# Teaching a nanobody to hold a DUF2190 family protein, one mutation at a time

The target is a DUF2190 family protein from Porticoccus sp., possibly a single domain of it. DUF stands for "domain of unknown function".

Target sequence: MSDSPVPNKSDGNVNTSPIAFQRVSEDGAITLGTRVVFLTQASTLAVTLAAPTNPDLDGQIMTIVAQTAHAHVITATDLINGDNDTLTFGGAIGDSCDIYADGGEYFTGNLTNVTVG

The binder is a nanobody, a single antibody domain that reaches its target mostly through three loops, CDR1, CDR2 and CDR3. Residues are numbered sequentially along each chain.

Starting nanobody: QVQLVEYGGGSVQAGGYLRLSCVASGSLLDFANIGWYRQAPGKERELVASIARRGTTNYADSVKGRFTISRDNAKNTVYLQMNSLKPEDTAVYYCAAVGIDTPPRYYWGQGTQVTVSS

Predicted structure:
């Protein structure tokens, strides 16, 4: 299983420890290969999640957690549970989901106040 | 390259209605998700409504039952029908979409003002 830390933007918070995580504080793309994603923007995020085409990602779980009370939207077009496009957070701190990468797409688990669409 | 242009903003009295249009410079089939966000003065941007390529809609709780999002692929246009408007709906409304290009990215319109007076 690959656990490669991916550099953030110039002001990023991805550290070089064995457990890769990121804080997403502005619109943009989620960095693949991180295990935990904290949604930290004080307004609704509009972010994207690219296809997990690197086979080293197969079997990885990414947990995405809202740290701000907003209906954040993550878009992974046609990649979620076969053909869904979005994960929409309900707007409470602690809203969360797990997504499992396999075969170039994502599968959801443990949805807490997150809608797959 | 991608341009989204909002139309239909304006001023109405509470209880009124408006219909916003978002016209894309290309085919709507080139977007995975398209929808409406709003930002009131001194407030943070929030999702209002979105419609996915396959037709799944999402609405903010504050607009459910009052707003309806729809799309017309032949006209490359997404609509937001806003009924039973309240003063708290006053904001700049932005159209936003995610292209199918790799890497995926959001495209934003310039915004249109909606003002609801008591």
């Amino acid at each position: 299983m690959s656990d490669s830390p991916v550099p953030n933007k110039s002001d990023g918070n991805v550290n070089t420890s064995p457990i890769a995580f990121q804080r997403v504080s502005e619109d943009g793309a989620i960095t693949l290969g991180t295990r935990v994603v904290f949604l930290t923007q004080a307004s609704t995020l509009a972010v994207t999640l690219a296809a997990p085409t690197n086979p080293d990602l197969d079997g990885q779980i990414m947990t995405i957690v809202a740290q701000t009370a907003h209906a954040h939207v993550i878009t992974a077009t046609d990649l979620i549970n076969g053909d869904n496009d979005t994960l929409t957070f309900g707007g409470a701190i602690g809203d969360s989901c797990d997504i499992y990468a396999d075969g170039g797409e994502y599968f959801t688990g443990n949805l807490t106040n997150v809608t797959v669409g | 390259q991608v341009q989204l242009v909002e139309y239909g903003g304006g001023s109405v009295q509470a209880g009124g209605y408006l219909r916003l249009s978002c016209v894309a410079s290309g085919s709507l089939l080139d977007f995975a998700n398209i929808g409406w966000y709003r930002q009131a003065p001194g407030k943070e941007r929030e999702l209002v409504a979105s419609i996915a390529r396959r037709g799944t809609t999402n609405y903010a709780d504050s607009v459910k039952g009052r707003f309806t999002i729809s799309r017309d692929n032949a006209k490359n246009t997404v609509y937001l029908q806003m009924n039973s408007l309240k003063p708290e709906d006053t904001a700049v409304y932005y159209c936003a979409a995610v292209g199918i290009d790799t890497p995926p990215r959001y495209y934003w319109g310039q915004g249109t003002q909606v003002t609801v007076s008591s």

The site on the target combines strands and loops. One strand offers a mostly greasy run, Leu45 to Thr48, with Val73 and Thr75 on another. Nearby sit the acidic residues Asp78, Asp83 and Asp85, with Asp27 at another edge. In the starting model, the nanobody's Arg53 and Arg54 form salt bridges in the acidic area, while Pro104 and Tyr106 cover the greasy strand.

Structures and outcomes here are all computed, not measured: a structure prediction model proposes each complex, and its scoring of the interface decides how a mutation fares. Each mutant is compared with the reference, the best design so far.

## Arg53Val

Q: Arg53, in CDR2, forms a salt bridge with the target's Asp78. Valine is shorter and uncharged. When comparing with the reference, has the Arg53Val mutant improved binding to the target?

A: No, predicted binding has declined. The model gives no trustworthy placement for Val53, so its new contacts can't be read. A likely reason is that valine has no charge to offer Asp78. The reference stays as the starting design.

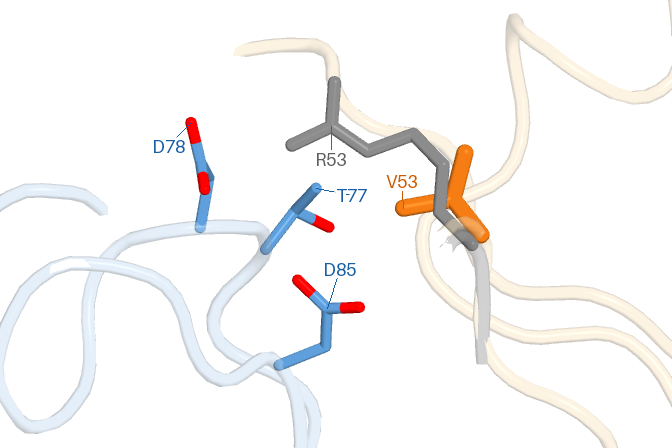
Close-up of Arg53Val near the target's Thr77, Asp78 and Asp85, with the old side chain gray, the new one orange and the target's residues blue. Throughout, dashed lines are the polar contacts of just the one model drawn; the discussion ignores those that don't recur across predictions.

## Thr102Leu

Q: Thr102, in CDR3, has no steady contact with the target. Leucine swaps its small polar side chain for a larger greasy one. Does Thr102Leu improve binding, or is it a liability?

A: It improves binding, by prediction. Yet Leu102 has no steady target contact either. Instead the whole pose shifts: Leu47 now meets Ala71, Ala52 meets Gly117, and Arg54 adds a salt bridge with Asp85, while Ala32 leaves Thr77 and Glu44 leaves Ala42 and Ser43. These contacts don't show how leucine causes the shift. Thr102Leu is carried forward in the new reference.

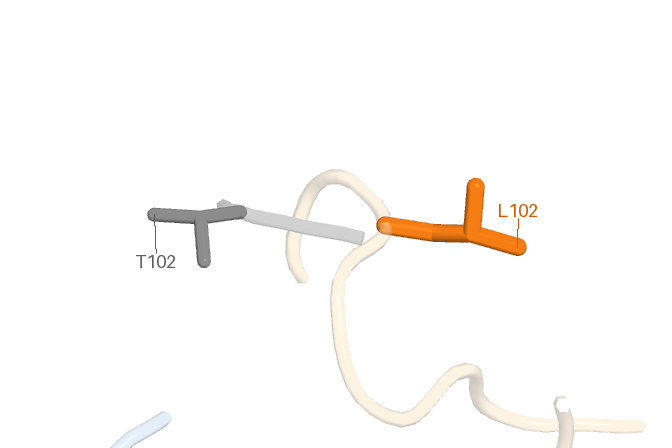
Close-up of Thr102Leu, with the old binder laid onto the new pose and no target residue close enough to be drawn.

## Asn33Tyr

Q: Asn33, in CDR1, hydrogen-bonds to the target's Thr88 in the new reference. Tyrosine is far bulkier. True or false: with Asn33Tyr, the nanobody no longer binds the target as well as the reference.

A: True, it is predicted to bind much less well. No reliable position emerges for Tyr33. The large ring probably doesn't fit where the compact asparagine sat. The reference is unchanged.

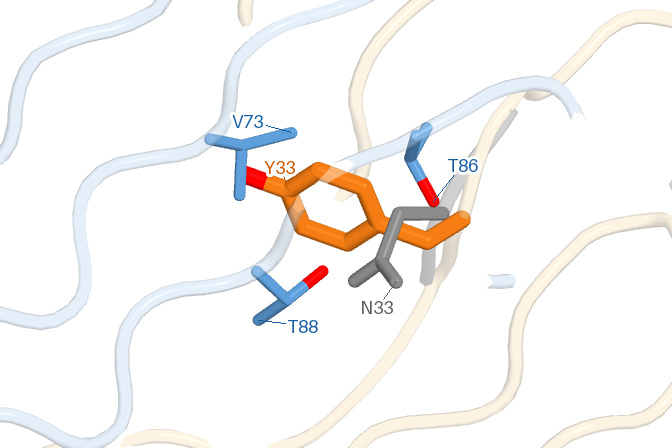
Close-up of Asn33Tyr laid onto the reference pose, near the target's Val73, Thr86 and Thr88.

## Pro104Val with Arg105Gly

Q: Both residues are in CDR3. Pro104 rests against the target's Gly28, Val47 and Thr48, and Arg105 only grazes Asp27 and Ala46. If the mutant with Pro104Val and Arg105Gly were made, would it lose grip on the target?

A: Yes, its grip is expected to loosen badly. Neither new residue is placed with confidence. Swapping rigid proline and adding flexible glycine may unsettle the loop, but the two mutations can't be judged apart. The reference stands.

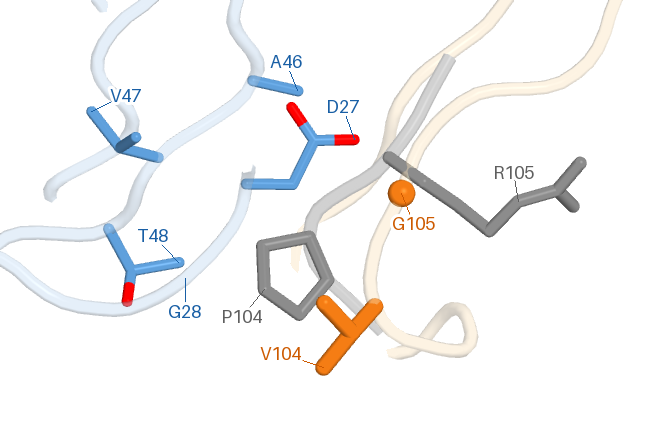
Close-up of Pro104Val and Arg105Gly laid onto the reference pose, near the target's Asp27, Gly28, Ala46, Val47 and Thr48.

## Arg54His with Pro104Lys

Q: Arg54, in CDR2, forms salt bridges with Asp78 and Asp85, and its side chain hydrogen-bonds to the backbone of Asp83. Pro104 lies against Gly28, Val47 and Thr48. Label the mutant with Arg54His and Pro104Lys as gain, loss, or neutral with respect to binding.

A: Loss, and a large one by prediction. The model can't settle either side chain. Histidine is usually a weaker positive partner than arginine, which may cost it among the aspartates; what the lysine adds to the damage is unknown. The reference keeps Arg54 and Pro104.

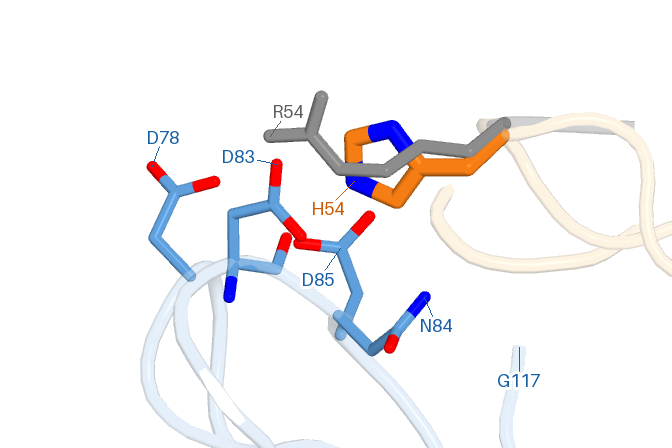
Close-up of Arg54His laid onto the reference pose, near the target's Asp78, Asp83, Asn84, Asp85 and Gly117.

## Ala32Ser

Q: Ala32, in CDR1, lightly touches the target's Thr75 and Thr86. Serine is nearly the same size but polar. Set beside the reference, does the Ala32Ser mutant show improved binding?

A: No, predicted binding has declined. Ser32 gets no dependable pose, so the contacts don't explain the drop. The added hydroxyl may be unwelcome at this spot. Ala32 stays in the reference.

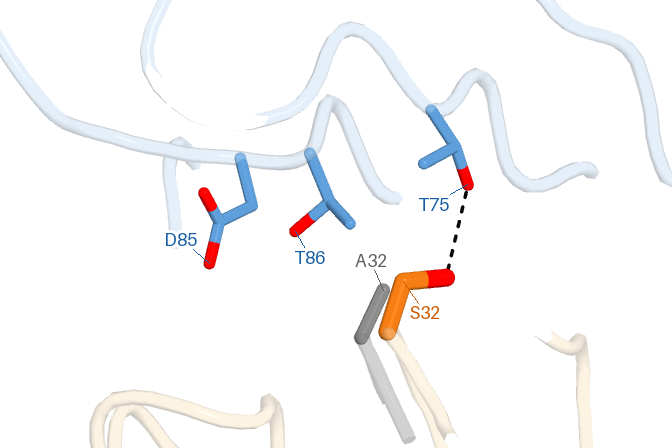
Close-up of Ala32Ser near the target's Thr75, Asp85 and Thr86.

## Arg53Phe with Val98Ala

Q: Arg53 now forms salt bridges with both Asp78 and Asp85. Val98, in CDR3, sits against the target's Ala46 and Val73. Does combining Arg53Phe and Val98Ala improve binding, or is it a liability?

A: It's a serious liability, by prediction. Neither Phe53 nor Ala98 can be located with confidence. Phenylalanine can't replace arginine's charge, and alanine offers less greasy surface than valine. Either loss could contribute, and this pair can't say which matters more. The reference is unchanged.

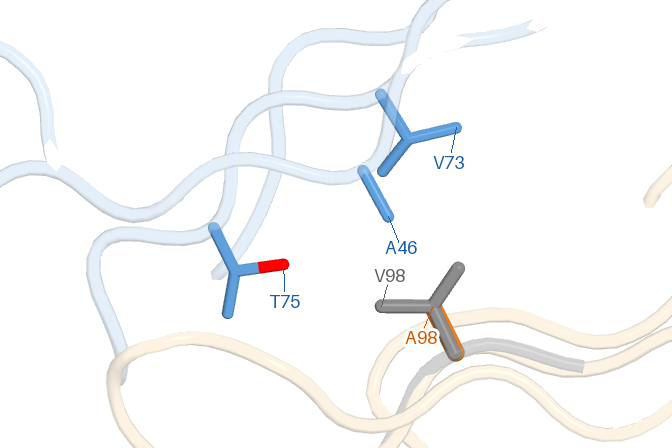
Close-up of Val98Ala laid onto the reference pose, near the target's Ala46, Val73 and Thr75.

## Ala32Gln

Q: Ala32 returns, still making its light contacts with Thr75 and Thr86. Glutamine is both longer and polar. True or false: with Ala32Gln, the nanobody no longer binds the target as well as the reference.

A: True, it is predicted to bind far less well. Gln32 has no clear resting place in the model. A long polar side chain is probably too much for the space alanine fills. The reference keeps alanine.

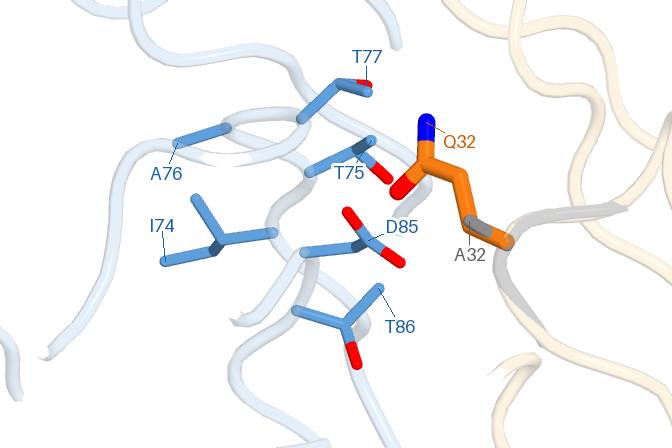
Close-up of Ala32Gln laid onto the reference pose, near the target's Ile74, Thr75, Ala76, Thr77, Asp85 and Thr86.

## Val98Ser

Q: Val98 touches Ala46 and Val73, two greasy target residues. Serine is smaller and polar, and this time it is the only mutation. If the Val98Ser mutant were made, would it lose grip on the target?

A: Yes, its grip is expected to loosen greatly. Ser98 can't be placed reliably. The likely reason is that serine gives up greasy surface where the target offers greasy partners. The reference stays put.

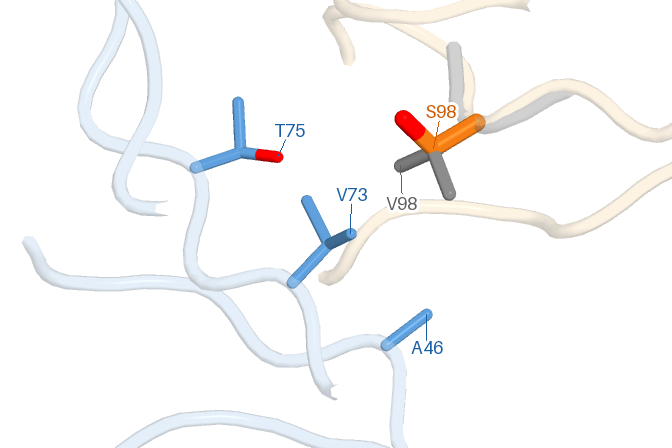
Close-up of Val98Ser laid onto the reference pose, near the target's Ala46, Val73 and Thr75.

## Ser50Gly with Gly99Arg

Q: Ser50, in CDR2, makes slight contact with the target's Thr88. Gly99, in CDR3, has no steady target contact. Label the mutant with Ser50Gly and Gly99Arg as gain, loss, or neutral with respect to binding.

A: Loss, again a large one in the prediction. No firm position is found for either residue. The old contacts were too slight to explain the size of the drop. A long charged side chain replacing glycine may disturb CDR3, but the mutations weren't separated. Neither is carried forward.

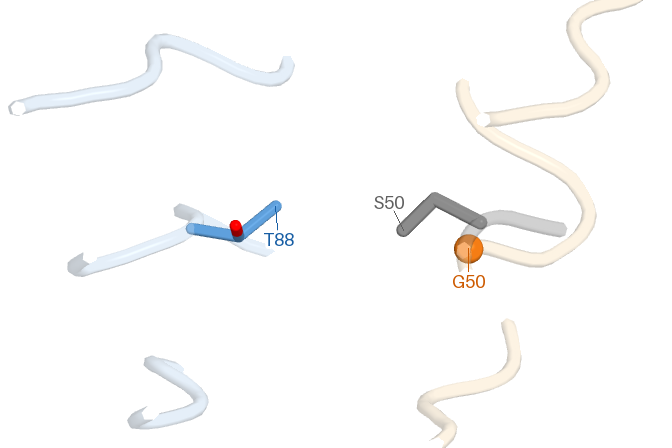
Close-up of Ser50Gly near the target's Thr88.

## Arg54Tyr with Tyr106Arg

Q: Arg54 holds Asp78 and Asp85 and reaches the backbone of Asp83. Tyr106, in CDR3, lies against Thr44, Leu45, Ala46 and Val73, and its side chain hydrogen-bonds to the backbone of Ala71. Compared with the reference, has swapping in Arg54Tyr and Tyr106Arg improved binding?

A: No, predicted binding has declined sharply. The model commits to no pose for either side chain. The swap removes a positive charge from the acidic area and puts one on the greasy strand, a plausible double mismatch, though the shares can't be divided. The reference remains.

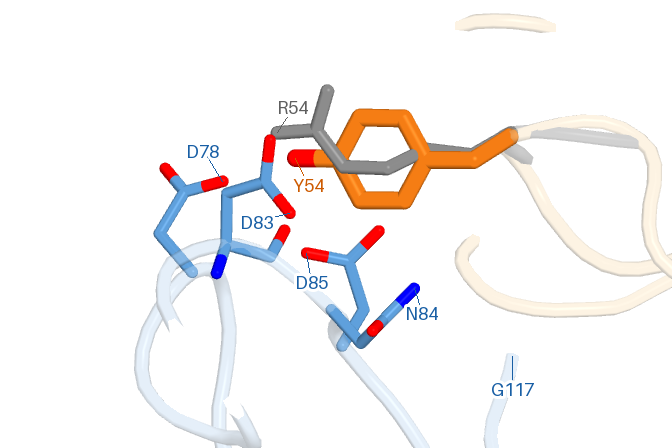
Close-up of Arg54Tyr laid onto the reference pose, near the target's Asp78, Asp83, Asn84, Asp85 and Gly117.

## Arg54His with Pro104Arg

Q: Arg54His comes back, now with arginine at position 104. The old residues are as before: Arg54 among the aspartates, Pro104 against Gly28, Val47 and Thr48. Does this pair improve binding, or is it a liability?

A: It's a liability, and predicted to be a heavy one. Neither new side chain is modelled with confidence. Weaker pairing by histidine may again contribute, and arginine at 104 doesn't rescue the design. Since the mutations came together, neither can take the full blame. The reference is unchanged.

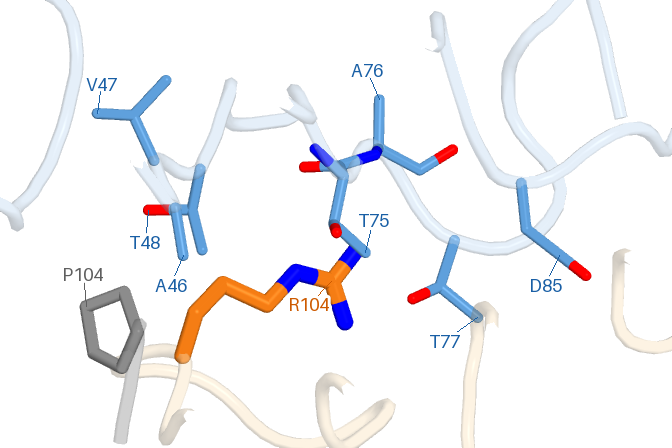
Close-up of Pro104Arg laid onto the reference pose, near the target's Ala46, Val47, Thr48, Thr75, Ala76, Thr77 and Asp85.

## Pro103Glu with Tyr106Trp

Q: Pro103, in CDR3, has no steady target contact. Tyr106 covers Thr44, Leu45, Ala46 and Val73 and bonds to the backbone of Ala71. True or false: with Pro103Glu and Tyr106Trp, the nanobody no longer binds the target as well as the reference.

A: False; it is predicted to bind far better now. Trp106 keeps the same four neighbours, but its side chain now hydrogen-bonds to the backbone of Thr44. Glu103 merely skims Thr48. Nearby, Pro104 gains Asp27 and loses Val47, while Thr56 loses Gly117. A broad aromatic ring suits the greasy strand, but the credit can't be split between the two mutations. Both join Thr102Leu in the new reference.

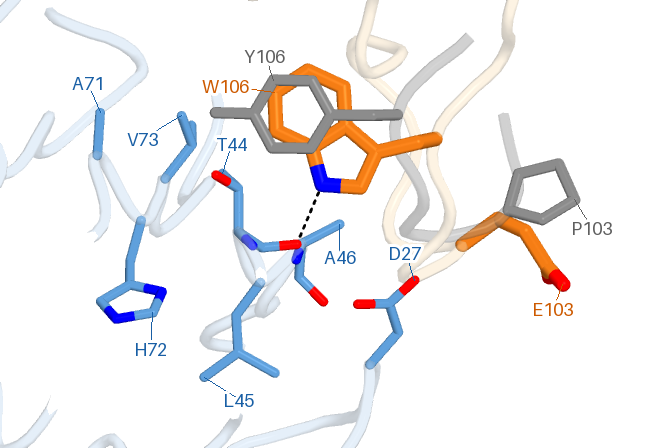
Close-up of Tyr106Trp and Pro103Glu near the target's Asp27, Thr44, Leu45, Ala46, Ala71, His72 and Val73.

## Asn58Ser with Ile100Phe

Q: Asn58, in CDR2, touches the target's Thr88. Ile100, in CDR3, rests against Thr77 and bonds to it through its own backbone. If the mutant with Asn58Ser and Ile100Phe were made, would it lose grip on the target?

A: Yes, its grip is expected to loosen severely. Neither replacement has a pose worth reading. Serine is shorter than asparagine and phenylalanine bulkier than isoleucine, so either contact could suffer; the pair doesn't reveal which. The reference stands.

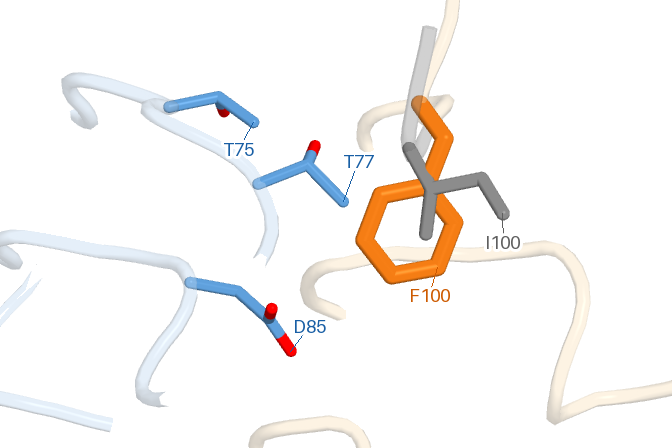
Close-up of Ile100Phe near the target's Thr75, Thr77 and Asp85.

## Arg53Lys

Q: Arg53 forms salt bridges with Asp78 and Asp85. Lysine keeps the positive charge but has a different end group. Label the Arg53Lys mutant as gain, loss, or neutral with respect to binding.

A: Loss, and a large one by prediction. Lys53 isn't placed with confidence. Positive charge alone evidently doesn't satisfy the model here; arginine's broader charged group may be better suited to pairing with two aspartates. The reference keeps Arg53.

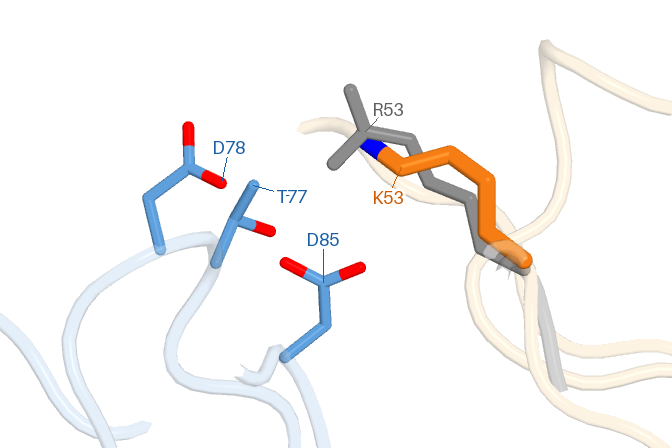
Close-up of Arg53Lys near the target's Thr77, Asp78 and Asp85.

## Ala32Val

Q: Ala32 lightly touches Thr75, Asp85 and Thr86. Valine stays nonpolar but is larger. When comparing with the reference, has the Ala32Val mutant improved binding to the target?

A: No, predicted binding has declined greatly. Here the model does show the new contacts: Val32 presses more fully against the same three residues. But Ile100 loses its backbone hydrogen bond to Thr77, and Pro104 trades Asp27 for Ala46. The extra bulk may cost more elsewhere than it earns locally. Alanine stays.

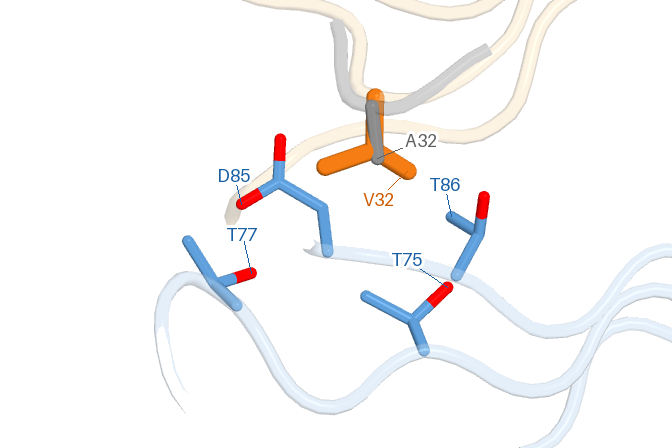
Close-up of Ala32Val near the target's Thr75, Thr77, Asp85 and Thr86.

## Trp106Phe

Q: Trp106 covers Thr44, Leu45, Ala46 and Val73, and its side chain hydrogen-bonds to the backbone of Thr44. Phenylalanine is a smaller aromatic that can't make that bond. Does Trp106Phe improve binding, or is it a liability?

A: It improves binding, by prediction. Phe106 keeps all four neighbours and loses the hydrogen bond. The bond therefore seems dispensable, and a compact, purely greasy ring may simply suit this strand better. Trp106Phe is carried forward.

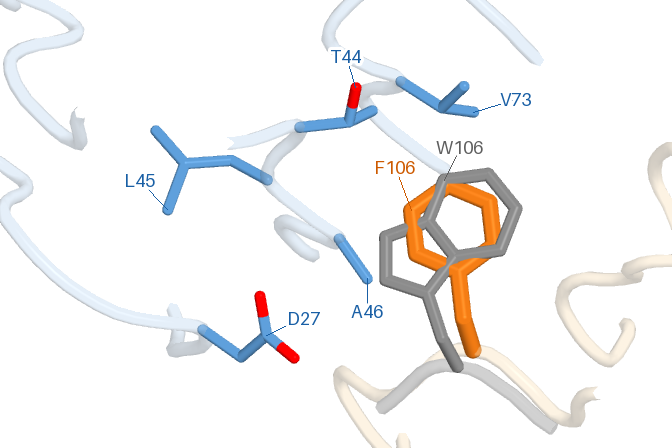
Close-up of Trp106Phe near the target's Asp27, Thr44, Leu45, Ala46 and Val73.

## The best design

This last mutant is the best overall, predicted to be far better than the start. It differs from the starting nanobody by Thr102Leu, Pro103Glu and Tyr106Phe. In its modelled interface, Leu102 now reaches Thr48 and Ala50.

Final nanobody: QVQLVEYGGGSVQAGGYLRLSCVASGSLLDFANIGWYRQAPGKERELVASIARRGTTNYADSVKGRFTISRDNAKNTVYLQMNSLKPEDTAVYYCAAVGIDLEPRFYWGQGTQVTVSS

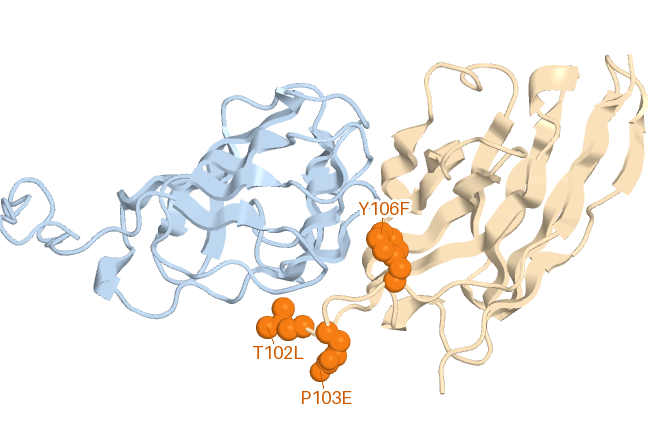
The whole final complex, with the target pale blue, the binder pale orange and the side chains that differ from the start as orange spheres.

## What this target wants from a binder

The predictions favor a nanobody that meets two kinds of surface with two kinds of chemistry.

For the acidic area, they favor arginine at position 53, facing Asp78 and Asp85. Valine and lysine each fail there alone, so neither a greasy side chain nor just any positive charge will do. Arginine at 54, facing Asp78 and Asp83, also looks valuable, though its replacements were only tried alongside other mutations.

For the greasy strand, they favor an aromatic side chain at position 106, against Thr44, Leu45, Ala46 and Val73. Phenylalanine beats tryptophan in a direct comparison, while arginine appears only in a failed pair. Valine at 98 is worth keeping, since serine alone is costly. Leucine at 102 helps, even though its first appearance brings no direct contact.

In CDR1, the advice is restraint: small alanine at 32, where serine, glutamine and valine all lose, and asparagine rather than bulky tyrosine at 33.

Other lessons stay tentative. Proline at 104 and isoleucine at 100 touch the target in the best design, but their replacements always came with a second mutation. Glutamate at 103 arrived with a strong gain that it may or may not have helped to cause.